# Side-chain edits in a minibinder against a DSBA-like protein

The target is a DSBA-like thioredoxin domain-containing protein from Chloroflexota.

Target sequence: MELDITWKSFILDANKDGVDYELFWQSPIEEQGRSMYAHKIGKAALRQGQELFDQFNLNIYISRHSGKRIRLDKYDELLEVSVDCGLNKEQLLLDLEDPKLISDIRKDHDEALGTHGVFGTPTFVFENGQSAFVKTLMPPESDAYQAFSDFIALFGDRDYIGEIKRPQPPWPKNAD

Starting binder, 76 residues: MKKIVLYVYFSMFFELPPEAEKELDKVVEKYKNGEISEEEAEKKIMEIIRKHNPDGFLLALIRIYAKQLKERRLKS

The predicted pose of the binder on its target:
């Protein structure tokens, strides 16, 4: 299969119980949660093209899951990842002063809540307008491609399927 | 060739339980100190992630998509 992915921001801290949604977006970025720097840089990176955005986004995930693990809640750490991805640093720093980047993140989050009813991540929206929130542990490497293909076929292609849940708690499988 | 169009709402990060984050930090520290190789660190990190992270499809998707992007560059 060939994937064509549009990545949309969803800010977990904006969606927590007791959070005043309007005040959250008015708050300084330091109070908006640890991922906001990454989402902001991601929106700036998109201005330099989809390919560079995709490379930045992949590098964030790889850095979190490698021996070069980086604390991705610090601005200078995220800038280093951006430069390593080939982003033009001078242009990036200029774009990062633009308040529209925060508005763009909020626009994704407003769409998530209003149009798709997103309550958690990851949430996948398919071309036919169907959506699915799905959590899995990491599948075995030999099955990962097929497992993901089966998920798309089940939830992406079949609009009559609403919910599938394991009835035997706890999930994931008990640690005890 | 089947083309799959997806919109993915994501948090940029995923969060592990505090004890799992501490385990990850120890592995990263050992790598930074030169006590273990990158391959050893990656293997240990993947074991912790596999055990604790309910976002497994997102990680699998990221790896599939990364291969796809690399293949596109080699053809251009």
């Amino acid at each position: 299969m060939e994937l064509d992915i549009t990545w949309k921001s969803f800010i977990l801290d904006a969606n927590k119980d007791g959070v005043d949604y309007e005040l959250f977006w008015q708050s300084p970025i330091e109070e908006q949660g640890r991922s906001m720097y990454a989402h902001k840089i991601g929106k700036a990176a998109l201005r330099q093209g989809q390919e560079l955005f995709d490379q930045f986004n992949l590098n964030i995930y790889i850095s979190r899951h490698s021996g070069k693990r980086i604390r991705l809640d610090k601005y200078d750490e995220l800038l280093e990842v951006s430069v390593d991805c080939g982003l033009n640093k001078e242009q990036l720093l200029l774009d990062l002063e633009d308040p529209k980047l925060i508005s763009d993140i909020r626009k994704d989050h407003d769409e998530a809540l209003g149009t798709h009813g997103v309550f958690g991540t990851p949430t996948f929206v398919f071309e036919n307008g169907q959506s699915a929130f799905v959590k899995t542990l990491m599948p075995p490497e030999s099955d990962a491609y097929q497992a993901f293909s089966d998920f798309i076929a089940l939830f992406g292609d079949r609009d009559y399927i609403g919910e599938i849940k394991r009835p035997q708690p706890p999930w994931p499988k008990n640690a005890d | 060739m089947k083309k799959i169009v997806l919109y993915v709402y994501f948090s940029m990060f995923f969060e592990l339980p505090p004890e799992a984050e501490k385990e990850l930090d120890k592995v990263v520290e050992k790598y930074k100190n030169g006590e273990i190789s990158e391959e050893e660190a990656e293997k240990k990190i993947m074991e912790i992630i596999r055990k604790h992270n309910p976002d497994g499809f997102l990680l699998a998707l990221i790896r599939i998509y990364a291969k796809q992007l690399k293949e596109r560059r080699l053809k251009s």

All structures and binding effects described here are computed predictions, not measurements.

1. The first mutant is K3Y+Y9H+Y65V. On the binder's strand, K3 touches target D4, while Y9 lies against target K8, A112, H116, V118 and V125 and hydrogen-bonds to E111. Helical Y65 hydrogen-bonds to target D54. Benchmarked against the starting design, the mutant ranks lower for predicted binding and is discarded. Y3 gains a hydrogen bond to target D4, but both original tyrosine bonds disappear, and the shorter H9 misses target H116 and V125. Reduced reach at position 9 may contribute.

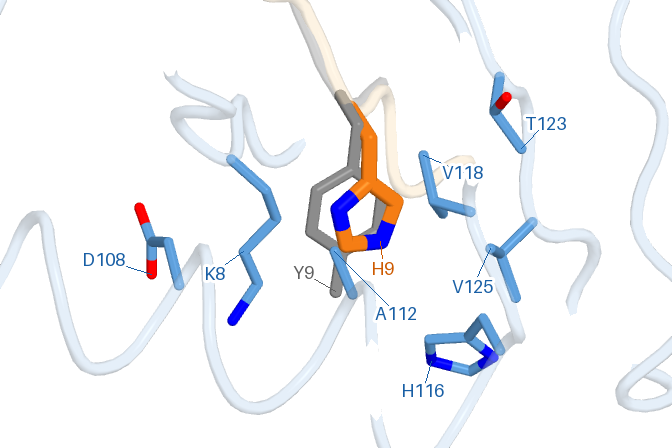
Y9H near target K8, A112, H116 and V118, with the old side chain gray, the new one orange and target residues blue. In every panel, a dashed line is a polar contact in that particular model; the text goes by what most predictions agree on, which may be fewer bonds.

2. In L6Y+R50I+F57W, strand residue L6 starts against target F126 and F148, R50 bonds to the target P139 backbone, and F57 sits among target V134, T136, A147, F148 and F151. Carrying these edits, the binder is predicted to bind worse than the current lead. W57 keeps its partners, I50 forfeits the bond, and Y6 trades target F148 for I152. Binder I4 also loses nonpolar contacts, suggesting that tyrosine crowds the strand.

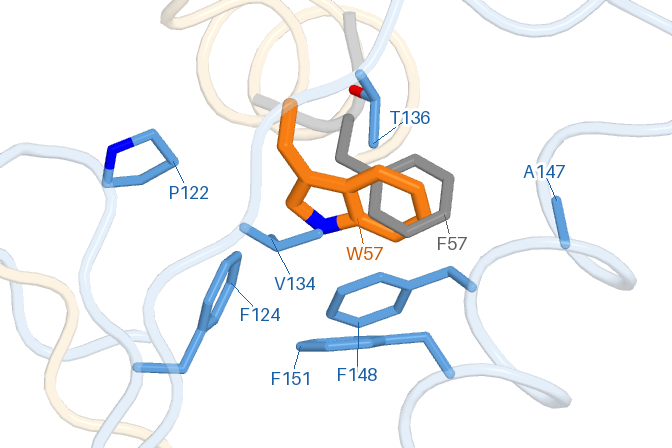
F57W among target V134, T136, A147, F148 and F151.

3. V8I+I45L alters a strand valine facing target I5, W7 and F124, and a helical isoleucine beside target H65 and S66. All told, the mutant is expected to bind no differently, and the lead stays. I8 keeps the same partners, while L45 retains only target S66. Both sites seem to tolerate a similar aliphatic side chain.

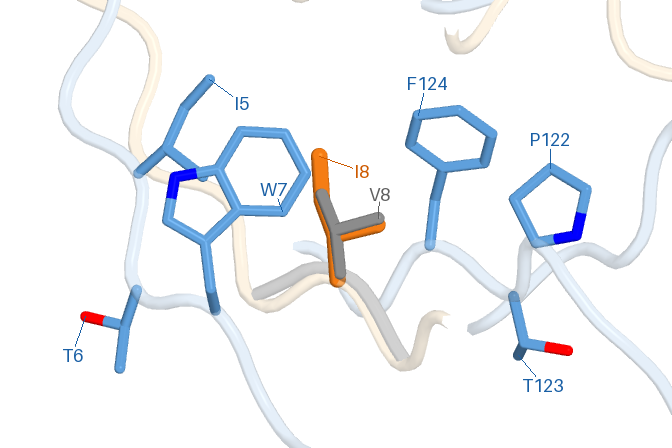
V8I beside target I5, W7 and F124.

4. L6W+I45N+Y65R replaces the leucine against target F126 and F148, the isoleucine by target H65 and S66, and the tyrosine bonded to target D54. For this mutant, modelled binding deteriorates. R65 forms a salt bridge with target D54, but N45 hardly reaches the target, and W6 loses target F148 and its backbone bond to D4. The bulky indole plausibly disturbs strand pairing.

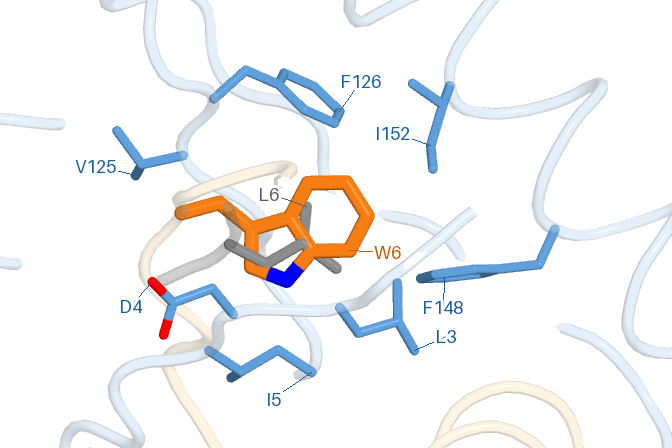
L6W near target D4, F126, F148 and I152.

5. F14Y+F57Y+Q68E changes loop residue F14, against target H65; F57, in its largely nonpolar pocket; and helical Q68, bonded to the target L3 backbone. The predicted outcome is a loss of binding. Y14 and E68 make only glancing contact, and Y57 exchanges a backbone bond to target T136 for a hydrogen bond to the A147 backbone. Glutamate lacks glutamine's amide donor and sits near target E2, which may explain part of the loss.

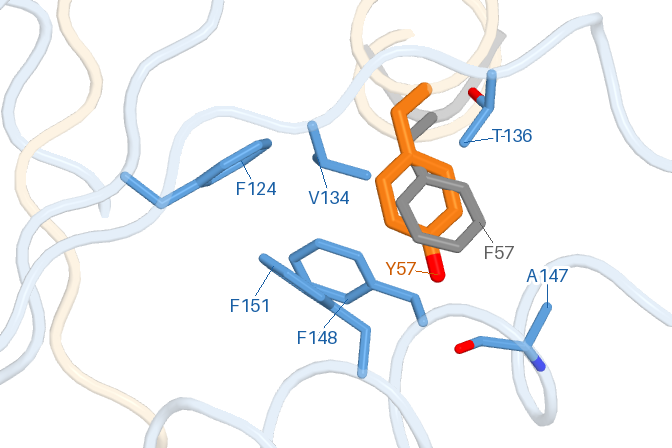
F57Y among target F124, T136, A147 and F151.

6. E42N+S76Q involves a helical glutamate that grazes target G67 and the terminal serine, which has no stable partner. The computed consequence is preserved binding, so neither edit is kept. N42 touches target S66 and bonds to the G67 backbone, while Q76 stays free. A peripheral hydrogen bond may simply replace one with water.

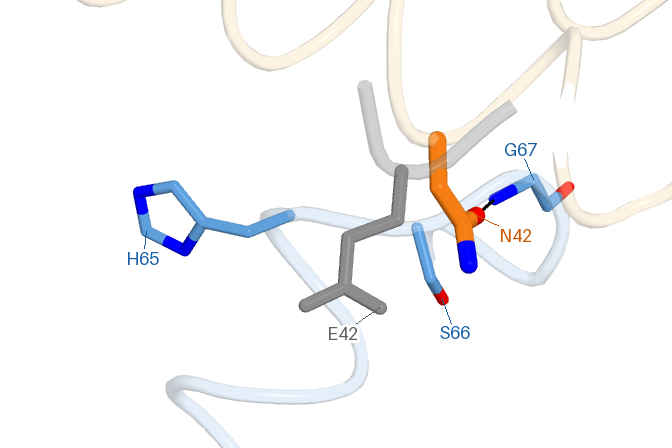
E42N beside target H65, S66 and G67.

7. L6Y+Q68R revisits L6, against target F126 and F148, and Q68, bonded to target L3. Benchmarked against the current lead, the mutant ranks lower for predicted binding. Its placement on the target is too uncertain for contacts to explain the result, although L6Y also appeared in the weaker second mutant.

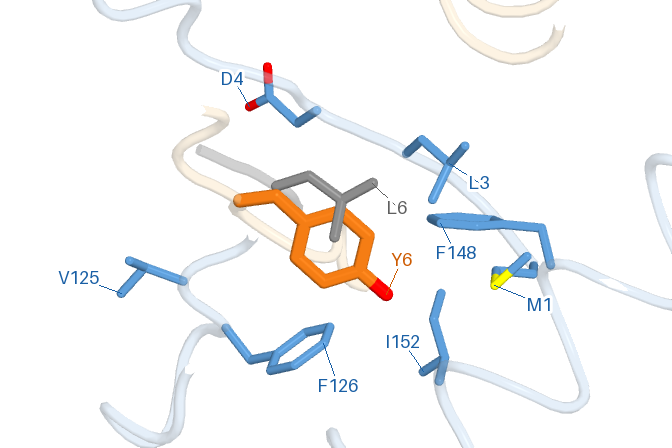
L6Y near target F126, F148 and I152.

8. K2M+E15K+R73Q alters three charged binder residues: K2 forms a salt bridge with target D157, E15 with target R34, and R73 with target E51. Carrying these edits, the binder is predicted to bind like the current lead, which remains. Those bridges all vanish, but M2 keeps its backbone pairing with target E2, and Q73 hydrogen-bonds to target E51. These charge pairs, probably exposed to solvent, appear dispensable.

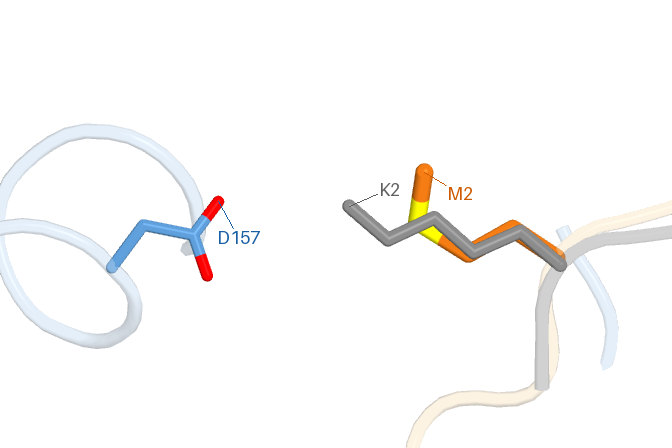
K2M near target D157.

9. In S11D+F14W+R50V, loop residues S11 and F14 start against target L12 and H65 respectively, and R50 bonds to target P139. All told, the mutant is expected to bind no differently and is set aside. D11 hydrogen-bonds to target L12, S35 and H39, W14 stays on target H65, and V50 touches M138 without the old bond. The gains and losses may cancel.

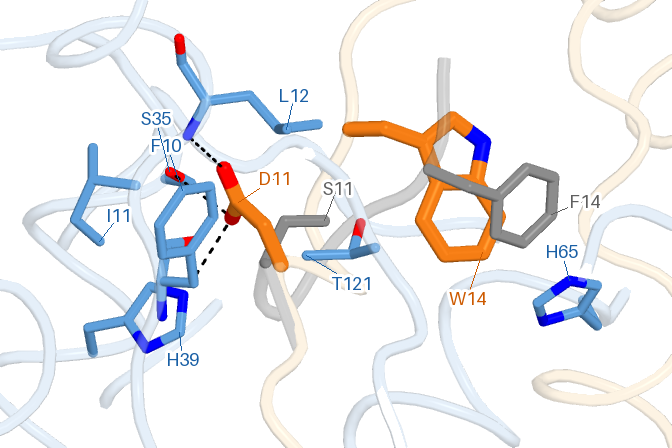
S11D and F14W near target L12, S35, H39 and H65.

10. L6R+F13M replaces L6, against target F126 and F148, and loop residue F13, which spans target R34, S35, A38, I60, R64 and L72. For this mutant, predicted binding deteriorates. M13 keeps only target L72. R6 leaves both aromatic rings, and binder I4 loses its backbone bonds to target E2 and D4. A charge at this nonpolar site probably loosens the strand pairing.

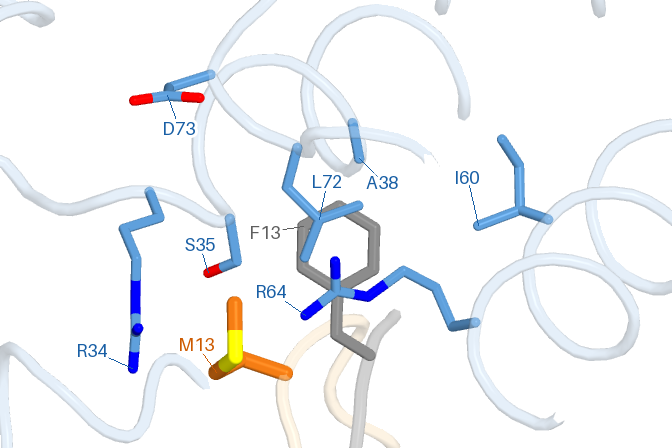
F13M near target R34, A38, I60, R64 and L72.

11. K51R+R73E changes a lysine that brushes target L137 and the arginine paired with target E51 and Q55. The predicted outcome is no real change in binding, and the lead stands. R51 remains marginal and E73 loses the salt bridge. Tolerance of this charge reversal again suggests that position 73 contributes little.

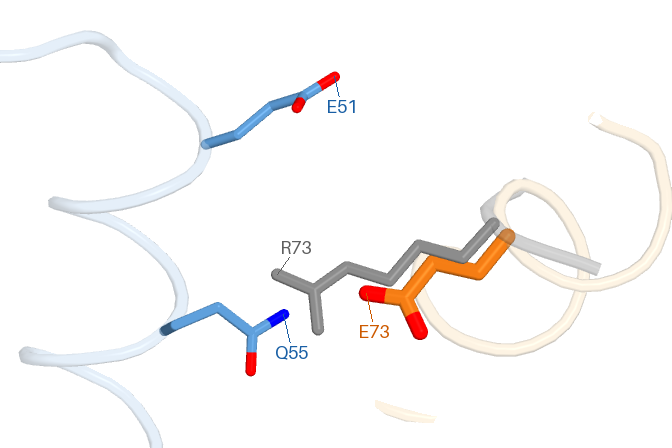
R73E near target E51 and Q55.

12. S11Q+F13D+A60I edits S11, beside target L12; F13, spread across the patch around target R34; and helical A60, which touches target P139. The modelled consequence is strengthened binding, and this mutant becomes the current lead. Q11 hydrogen-bonds to target S35 and the L12 backbone, D13 exchanges broad contact for a salt bridge with target R34, and I60 covers target M138, P139 and A144. Polar pairing in the loop and fuller nonpolar contact on the helix could both help, but their shares are unresolved.

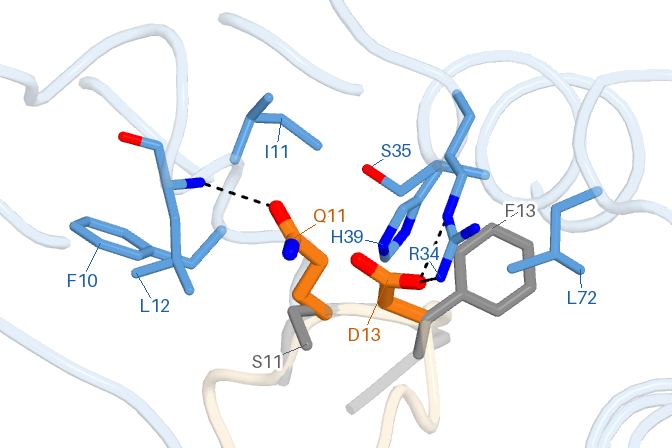
F13D and S11Q near target L12, R34, S35 and L72.

13. D25V+I60V alters binder D25, salt-bridged to target R69, and the newly installed I60, against target M138, P139 and A144. Benchmarked against the current lead, the mutant ranks about equally for predicted binding and is not retained. V25 loses the bridge, and V60 swaps target M138 for F148. Either branched side chain seems adequate at position 60.

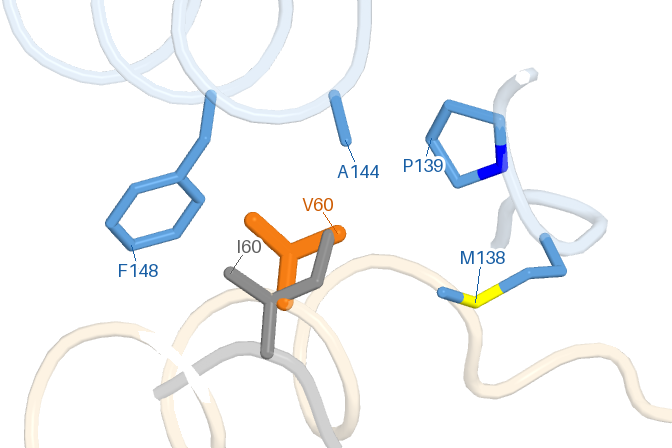
I60V among target M138, P139, A144 and F148.

14. In Y7L+L61M, strand residue Y7 begins against target T6 and V125, and helical L61 against target I5, W7, F124 and F148. Carrying both edits, the binder is expected to bind like the current lead, so neither is adopted. L7 keeps the backbone bond to target V125 and adds contact with K8, while M61 retains leucine's partners. Position 7 apparently needs no aromatic ring.

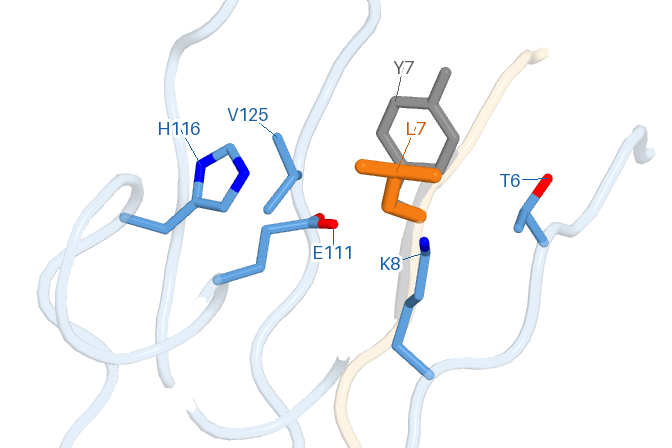
Y7L beside target T6, K8 and V125.

15. L59F+L61V changes L59, against target Y61 and M138, and L61, in the nonpolar patch around target W7. All told, the mutant is predicted to bind no differently, leaving the lead in place. Both replacements keep their partners, suggesting that these helix positions accept some variation in hydrophobic shape.

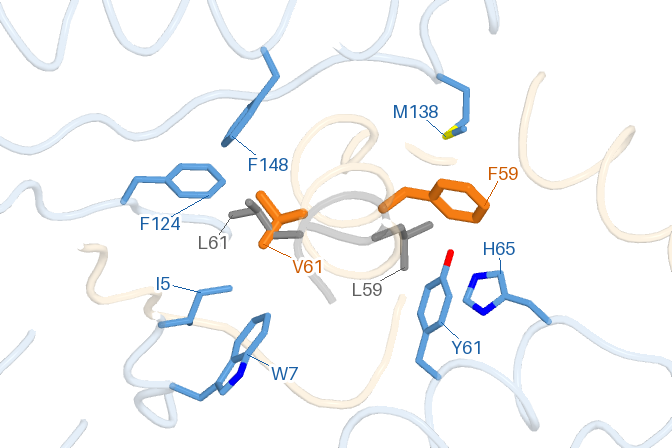
L61V and L59F near target I5, W7, Y61, F124 and M138.

16. Y7Q+F10Y alters Y7, on target T6 and V125, and F10, which ends the strand against target W7, K8, H39 and N57. For this mutant, computed binding persists unchanged, as does the lead. Q7 keeps its backbone pairing, which is probably that position's main role. Y10 adds a hydrogen bond to target N57, perhaps offset by the cost of desolvating its hydroxyl.

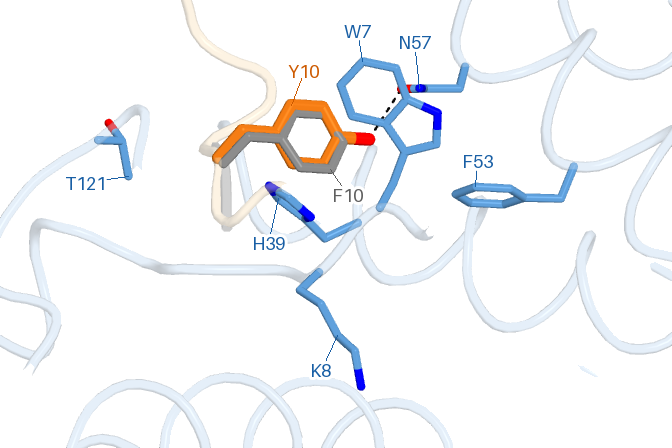
F10Y among target W7, K8, H39 and N57.

17. Y65V+R73K edits Y65, now lying against target L3, D4, I5 and D54 and bonded to the I5 backbone, and R73, which touches target E51. The predicted outcome is a gain in binding, and both edits are carried forward. V65 makes compact contact with target I5 and D54, and K73 forms a salt bridge with target E51. Earlier tolerance at position 73 hints that valine matters more, though the contacts offer no clear reason. Y65V also appeared in the weaker first mutant, so its companion edits or the different background probably mattered there.

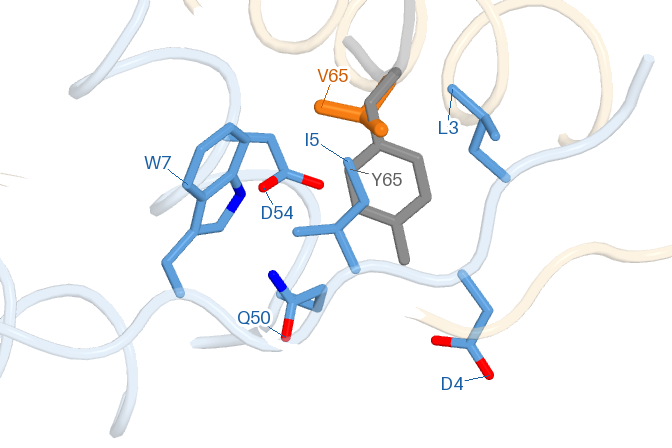
Y65V near target L3, I5, W7 and D54.

18. P54L+L69R replaces a loop proline whose backbone bonds to target T136 and a helical leucine lying against target E51 and D54. The predicted consequence is strengthened binding, and the mutant becomes the lead. L54 keeps the backbone bond and reaches target K135 and P172. R69 forms a salt bridge with target D54 and bonds to the I5 backbone. Arginine plausibly suits this acidic surface better than leucine, although neither edit is tested alone.

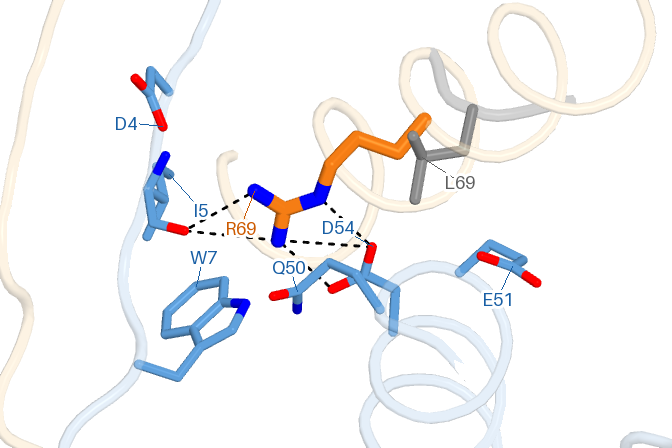
L69R near target I5, Q50, E51 and D54.

The best design carries S11Q+F13D+P54L+A60I+Y65V+L69R+R73K. It has a confidently modelled interface and is predicted to bind far better than the starting design.

Final binder: MKKIVLYVYFQMDFELPPEAEKELDKVVEKYKNGEISEEEAEKKIMEIIRKHNLDGFLLILIRIVAKQRKERKLKS

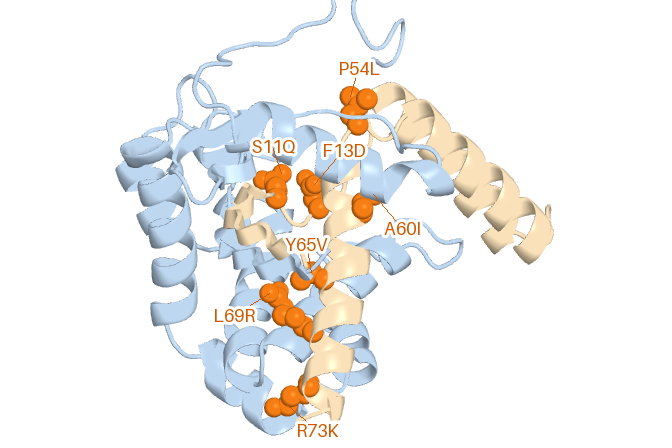
The final complex, with the target pale blue, the binder pale orange and side chains that differ from the start as orange spheres.

Against this target, the predictions favor a binder strand, positions 2–10, paired through its backbone with target E2–F10 and T123–V125. They favor leucine at 6, a branched aliphatic residue at 8, tyrosine at 9 and an aromatic ring at 10. The final helix supplies the other main nonpolar surface: F57 near target F148 and F151, hydrophobic residues at 58–62, a branched one at 60, and valine at 65. Nearby, leucine at 54 is favored against target K135 and P172. The preferred polar residues are glutamine at 11 by target S35, aspartate at 13 near target R34 and R64, glutamine at 68 by the target L3 backbone, and arginine at 69 opposite target D54.

The clearest thing to avoid is an aromatic or charged residue at binder position 6, since every such mutant is predicted to bind more weakly. Histidine at 9, tyrosine at 57 and charge at 68 are also suspect, while salt bridges from positions 2, 15 and 25 appear optional. Because every mutant combines edits, all of these single-position preferences remain inferences.